The target is a carboxypeptidase regulatory-like domain-containing protein from Planctomycetia. Its site combines a patch of strands with neighbouring loops, one rich in proline and phenylalanine, and several charged side chains.

Target sequence: MRSRCCRPRAASLGLVFGVLLFSGCGGTLDNTTHVSGTVTFDGKPLPAGMIVFEPDPAKGNRGQQGHADIKDGRFDTRSSGKGVAIGPQVVRITGGDGANPEPFTPFGKLLFEEHTVRLDVSKEPSAFQLDVPSPKHKKK

The starting binder, an antibody Fv: VH: EVKLHQSGAELVNPGASVKISCKAPGYKSNSNYIEWVKQRPGHGLEWIGEINLETGTINYNEKFKDKATFTADTSSNTAYMQLSSLTSDDSAVYYCAKLGFGYWGQGTTVTVSS VL: DIELTQSPSSMYASLGERVTITCKASQDVIIWLNWFQQKPGKSPKTLIYHADKLKDGVPSRFSGSGSGQDYSLIISSLEFEDMGIYYCLQNFRKPYTFGGGTKLELK

Here is the predicted structure of the unmutated complex.
């Protein structure tokens, strides 16, 4: 268990928490969940990629960052073993064509610049359907 | 081994500009980004930014957006970085790299005379 | 920006010694952490990518480990040609950032 930077909000944790390992930064495992879902690009399953769930600090969320590999348009954070903090997230998606993976490009040729979407993660296990818009379909 | 070829060393006056070239292999690859990296004598390494030779996409490190300008010539598979309004803080070795392959150029030393 | 803190900043080691260099990231970089070697007057040379993958042509005495925020470069038995400066680099979030370097010198 990592312990750093749990400096926020210690005030309310004084007495009871001298024991409870809370500081508000390292997140606790019992305040996390796993998420799964699908990712498409240009109407098709994203061949390969990674999805990262970062607690959204602008919405007051904090805690553990979660992630999963995307394979054939599917992801499940259970594969990484790290849960996702509950609450608002900034979700970042990287994806490629999955062809001829190389040392620094494990997803093959990248299909888009990193895509960001905001969403909420509930305590109940969730499945998401996410679509990355094609960069060629910008404004008119 | 050096897989990227950079233009030669530059000795320049303060306030001038310099343009460094970086020629990459001419075949298609999964990574078409050329990264630019600054190293001052006795200092560490700083990522300046990158340009995609296939798409023309540019991502600057905000620290360098008013210093560096990236361009490319896709027919010769060459990336360029222009450094403007040079000061002594710009004296450094500048590398290009193709991080998708772990390739580095040989470096280009820029010396800004005082 | 993600800050990378390398330790130690410099060290002396004997031939045959096991050397460990650490790199701590200010946030989770999910194995997008790479190690480079730079010898005086030379360009950097990639050693390790994605935390623990050895680049082709790099001697097997080099290895990497770590995940999340804590990463290590290990030289199992130091050789004379291993002297130089070692850098970590995160390519998880732009701007990409390097550690401050670890200068490795012969004792």
């Amino acid at each position: 268990m990592r312990s750093r930077c749990c400096r926020p909000r210690a005030a309310s944790l004084g007495l009871v928490f001298g024991v409870l390992l809370f500081s508000g930064c390292g997140g606790t495992l019992d305040n996390t969940t796993h998420v799964s879902g699908t990712v498409t690009f240009d109407g098709k399953p994203l061949p390969a990629g990674m999805i990262v769930f970062e607690p959204d600090p602008a919405k007051g969320n904090r805690g553990q960052q979660g992630h999963a590999d995307i394979k054939d348009g599917r992801f499940d954070t259970r594969s990484s073993g790290k849960g996702v903090a509950i609450g608002p997230q900034v979700v970042r998606i990287t994806g490629g064509d999955g062809a001829n993976p190389e040392p620094f490009t494990p997803f093959g040729k990248l299909l888009f610049e990193e895509h960001t979407v905001r969403l909420d993660v509930s305590k109940e296990p969730s499945a998401f359907q996410l679509d990355v818009p094609s960069p060629k379909h910008k404004k008119k | 081994e050096v897989k990227l070829h950079q233009s030669g060393a530059e000795l320049v006056n303060p306030g001038a500009s310099v343009k460094i070239s970086c020629k990459a292999p001419g075949y298609k690859s999964n990574s078409n980004y050329i990264e630019w990296v600054k190293q001052r004598p006795g200092h560490g390494l700083e990522w300046i930014g990158e340009i995609n030779l296939e798409t023309g996409t540019i991502n600057y490190n905000e620290k360098f957006k008013d210093k560096a300008t990236f361009t490319a010539d896709t027919s010769s598979n060459t990336a360029y970085m222009q450094l403007s309004s040079l000061t002594s803080d710009d004296s450094a070795v500048y590398y290009c790299a193709k991080l998708g392959f772990g390739y580095w150029g040989q470096g280009t030393t820029v010396t800004v005379s005082s | 920006d993600i800050e990378l803190t390398q330790s130690p900043s410099s060290m002396y080691a004997s031939l045959g010694e096991r050397v460990t260099i650490t790199c701590k990231a200010s946030q989770d970089v999910i194995i997008w952490l790479n190690w480079f070697q730079q010898k005086p007057g030379k360009s950097p040379k990639t050693l390790i990518y994605h935390a623990d993958k050895l680049k082709d042509g790099v001697p097997s005495r080099f290895s990497g480990s770590g995940s999340g925020q804590d990463y290590s470069l290990i030289i199992s038995s130091l050789e004379f040609e291993d002297m130089g400066i070692y850098y970590c680099l995160q390519n998880f979030r732009k701007p990409y950032t390097f550690g401050g370097g670890t200068k490795l010198e012969l004792k």

Binder residues are marked HC (heavy chain) or LC (light chain) and numbered sequentially along each chain; unmarked residues belong to the target. Every complex here is a computed model, and every outcome a prediction rather than a measurement.

What does LC N34→S/R93→N do to the starting design, where LC N34 rests against F104, and LC R93 forms a salt bridge with E54 while lying against the like-charged R92? The variant is expected to be a much weaker binder. The serine hardly reaches F104, and the new asparagine hydrogen-bonds to R92 but offers no salt bridge. Either loss could be responsible.

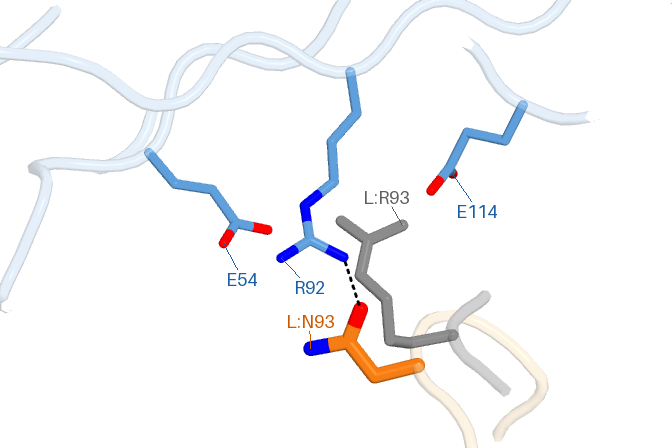
LC R93→N is shown with the old side chain gray, the new one orange, and target E54, R92 and E114 blue. Throughout, dashed lines are the polar contacts of just the one model drawn; the discussion ignores those that don't recur across predictions.

LC F92 sits against the strand residues M50 and V52. How does LC F92→W fare? It is a poorer predicted binder than the start. Tryptophan keeps only V52, and hydrogen bonds to E113 and Q65 disappear elsewhere, suggesting that the larger ring shifts the fit.

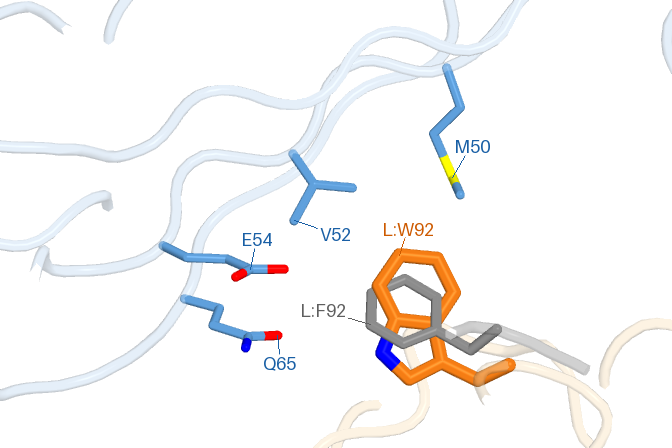
LC F92→W is shown with target M50, V52, E54 and Q65.

LC D28 pairs with K82 and touches Q65, to which its backbone hydrogen-bonds. What follows from LC D28→E? The change is expected to reduce affinity. Glutamate retains the salt bridge and packing but loses the backbone hydrogen bond, perhaps because its extra length displaces the loop.

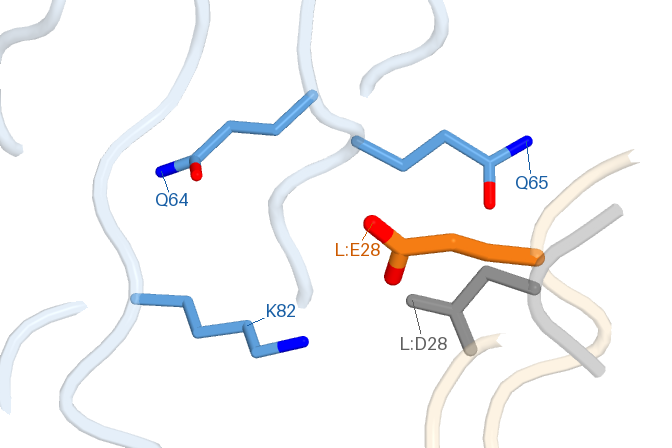
LC D28→E appears beside target Q64, Q65 and K82.

What about HC G100→Y, at a CDR-H3 position that only grazes F104? Predicted binding is about the same, and the change is not kept. Tyrosine also just brushes F104, so its ring apparently adds little useful contact.

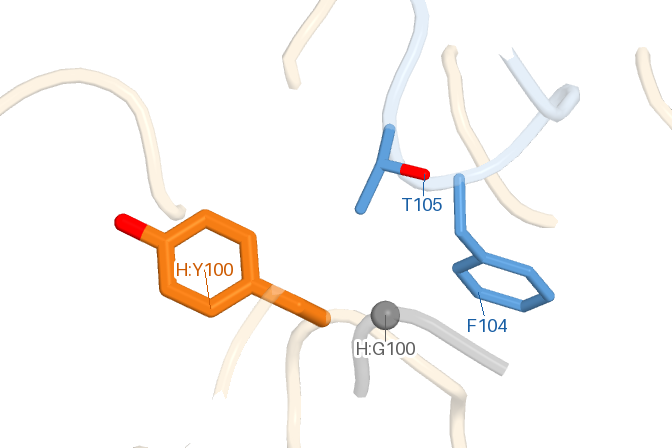
HC G100→Y is shown with target F104 and T105.

LC I30 nestles against M50, V52 and H67. Does swapping it for its isomer, LC I30→L, matter? By the model, this variant is less likely to bind. Leucine holds only H67, and LC D28 loses its hydrogen bond to Q65. Isoleucine's branch near the backbone probably fits these strands better.

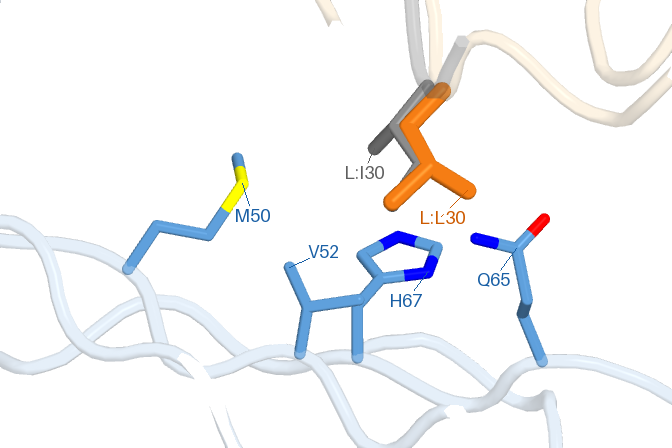
LC I30→L appears with target M50, V52, Q65 and H67.

The framework residue LC Y49 lies against P103 and F104. What does LC Y49→S do? Expected affinity hardly moves, and the start remains the best design so far. Serine still touches F104, so the ring's contact with P103 seems dispensable.

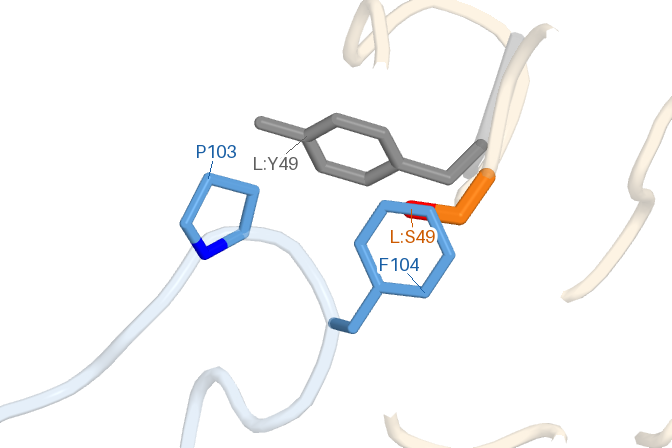
LC Y49→S is shown beside target P103 and F104.

How does LC R93→S fare, given that the arginine pairs with E54 but sits close to the positive R92? The variant is expected to be a weaker binder. Serine scarcely meets R92, although the backbone of LC F92 gains a hydrogen bond to it. The salt bridge seems to outweigh any repulsion.

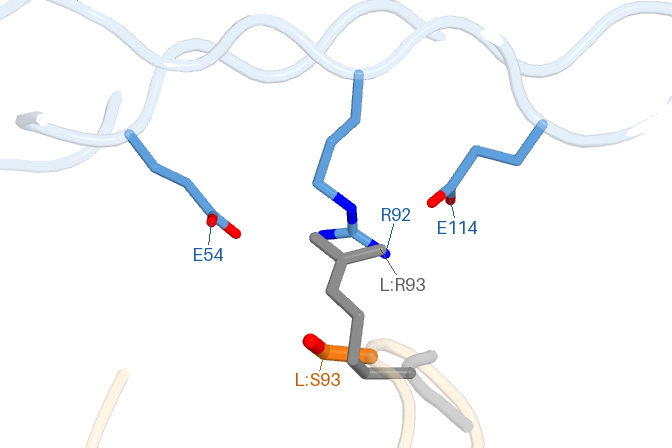
LC R93→S appears with target E54, R92 and E114.

HC Y33 hydrogen-bonds to E113, and HC E54 forms a salt bridge with K109. What comes of HC Y33→E/E54→P? Predicted affinity falls sharply. Neither new residue keeps a steady contact. Glutamate may repel E113 and proline cannot pair with K109, but their effects are not separated.

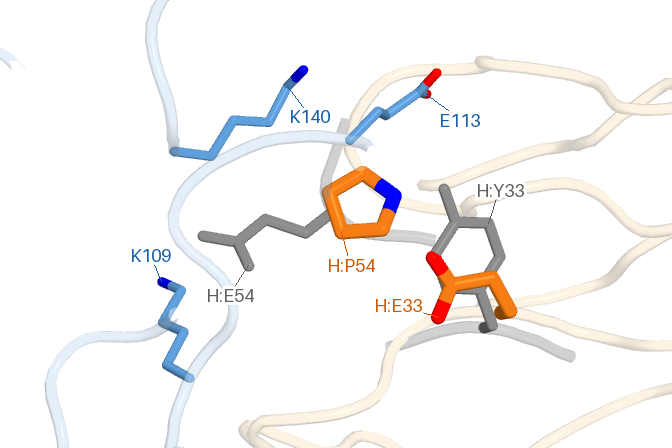
HC Y33→E/E54→P is shown with target K109, E113 and K140.

HC N30 hydrogen-bonds to the backbone of A99 and N100 and touches E102, T105, G108 and K109, while HC L99 skims F104. What does HC N30→S/L99→F yield? It gives a poorer predicted binder. Serine hydrogen-bonds to E102 and T105 instead and still touches K109; phenylalanine merely skims F104. The lost backbone bonds are a plausible cause.

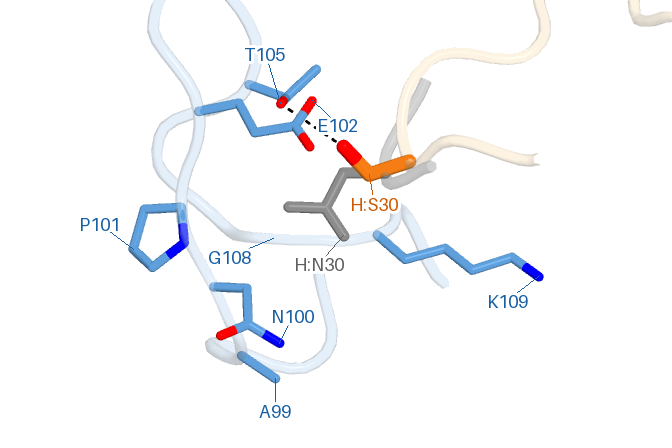
HC N30→S appears with target A99, N100, P101, E102, T105, G108 and K109.

What if HC N30→S/LC I30→L alters both the asparagine bonded to that loop and the isoleucine on M50, V52 and H67? The model makes this variant far less likely to bind. Serine again switches to E102 and T105, and leucine keeps only H67. The drop exceeds that for leucine alone, suggesting that serine carries its own cost.

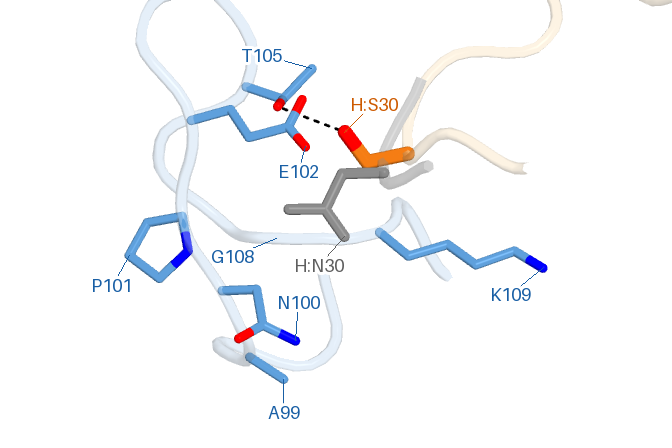
HC N30→S is drawn in this variant with target A99, N100, P101, E102, T105, G108 and K109.

HC L99 hardly reaches F104, whereas LC F92 covers M50 and V52. Where does HC L99→V/LC F92→S lead? The pair is expected to reduce affinity. Valine now packs against F104, but serine only brushes E114. Uncovering the hydrophobic patch probably costs more than valine returns.

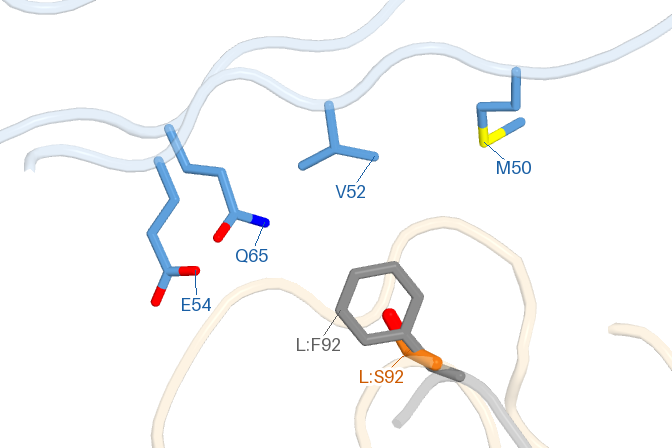
LC F92→S is shown with target M50, V52, E54 and Q65.

How does HC N30→D affect the asparagine's contacts along the loop from A99 to K109? The result is a poorer predicted binder. Only a glancing contact with K109 remains. Aspartate's side chain cannot donate hydrogen bonds as the amide can, and E102 may repel it.

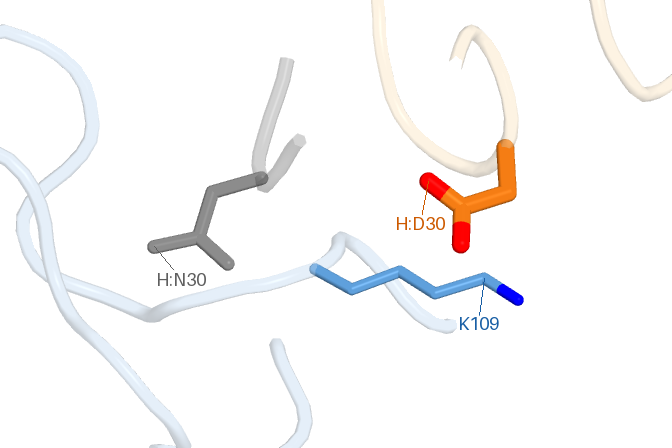
HC N30→D appears near target K109, with the old binder laid onto the new pose.

LC H50 hydrogen-bonds to the P103 backbone and touches F104 and P106, while LC R93 pairs with E54. What does LC H50→G/R93→P do? It is expected to make a weaker binder. Neither replacement stays in contact with the target, so lost packing and the lost salt bridge may both contribute.

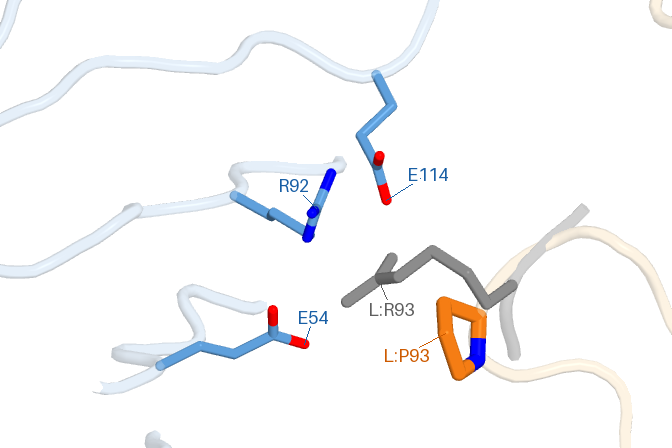
LC R93→P is shown with target E54, R92 and E114.

What happens when HC Y33→R/LC R93→D replaces the tyrosine bonded to E113 and the arginine paired with E54? Binding is far less likely, by the model. No reliable arrangement of the complex emerges, so contacts cannot explain the result, though aspartate might repel E54.

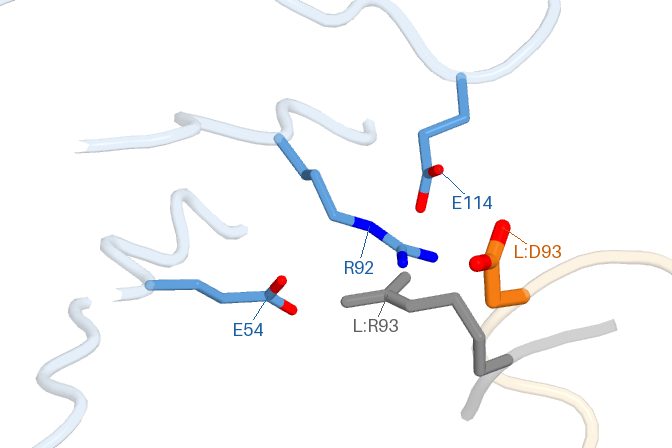
LC R93→D appears with target E54, R92 and E114.

LC W32 lies against M50, P106 and F107, and LC N91 grazes F104. How does LC W32→Y/N91→D compare with the start? It is expected to be a stronger binder and becomes the best design so far. Tyrosine keeps only M50, aspartate has no lasting contact, and LC H50 loses its hydrogen bond to P103. These contacts do not explain the gain, and neither change can be credited alone.

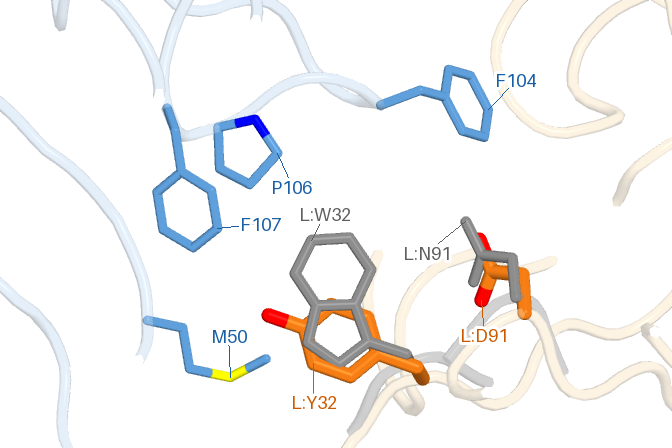
LC W32→Y/N91→D is shown with target M50, F104, P106 and F107.

With that pair carried forward, what does LC K55→F do at a position that scarcely meets F104? It is expected to enhance affinity, and it is kept. Phenylalanine settles against P103 and F104, while HC L99 gains contact with E102 and P103, and HC F101 with F104. An aromatic ring probably suits this nonpolar stretch better than charged lysine does.

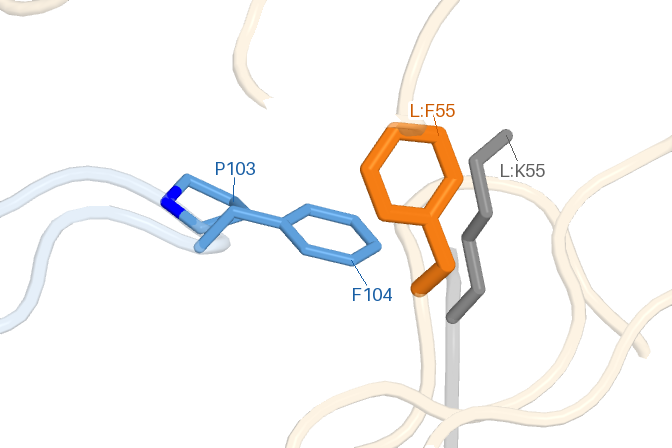
LC K55→F appears beside target P103 and F104.

The best design overall carries LC W32→Y/K55→F/N91→D and is a far better predicted binder than the start, with a confidently modelled interface.

Its sequence: VH: EVKLHQSGAELVNPGASVKISCKAPGYKSNSNYIEWVKQRPGHGLEWIGEINLETGTINYNEKFKDKATFTADTSSNTAYMQLSSLTSDDSAVYYCAKLGFGYWGQGTTVTVSS VL: DIELTQSPSSMYASLGERVTITCKASQDVIIYLNWFQQKPGKSPKTLIYHADKLFDGVPSRFSGSGSGQDYSLIISSLEFEDMGIYYCLQDFRKPYTFGGGTKLELK

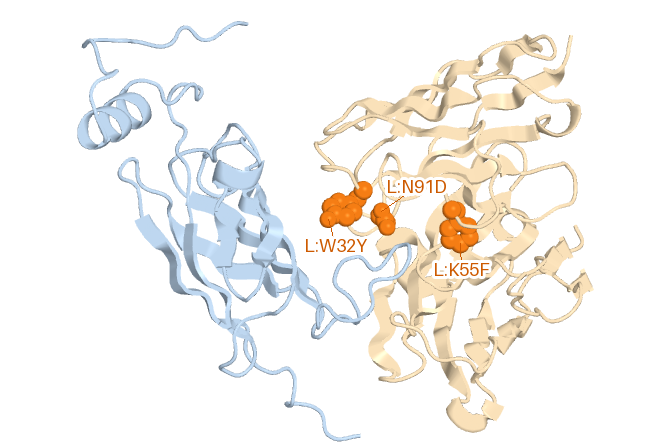
The final complex shows the target in pale blue, the binder in pale orange, and the side chains changed from the start as orange spheres.

The predictions favor a binder that surrounds the target's P103 and F104 with nonpolar side chains, notably phenylalanine at LC 55, supported by HC L99 and HC F101. Over the strand patch of M50, V52 and H67, they favor isoleucine at LC 30 and phenylalanine at LC 92. LC Y32 and LC D91 are favored as a pair, for reasons that remain unclear.

Among polar positions, they favor asparagine at HC 30 for the target's loop backbone, a short acid at LC 28 for K82, and arginine at LC 93 for E54. The best model also keeps HC E54 paired with K109, and HC Y33 and LC K94 with E113, though none was changed alone. The predictions argue against giving up salt bridges, enlarging or removing the ring at LC 92, and assuming that a similar side chain will fit a closely matched position.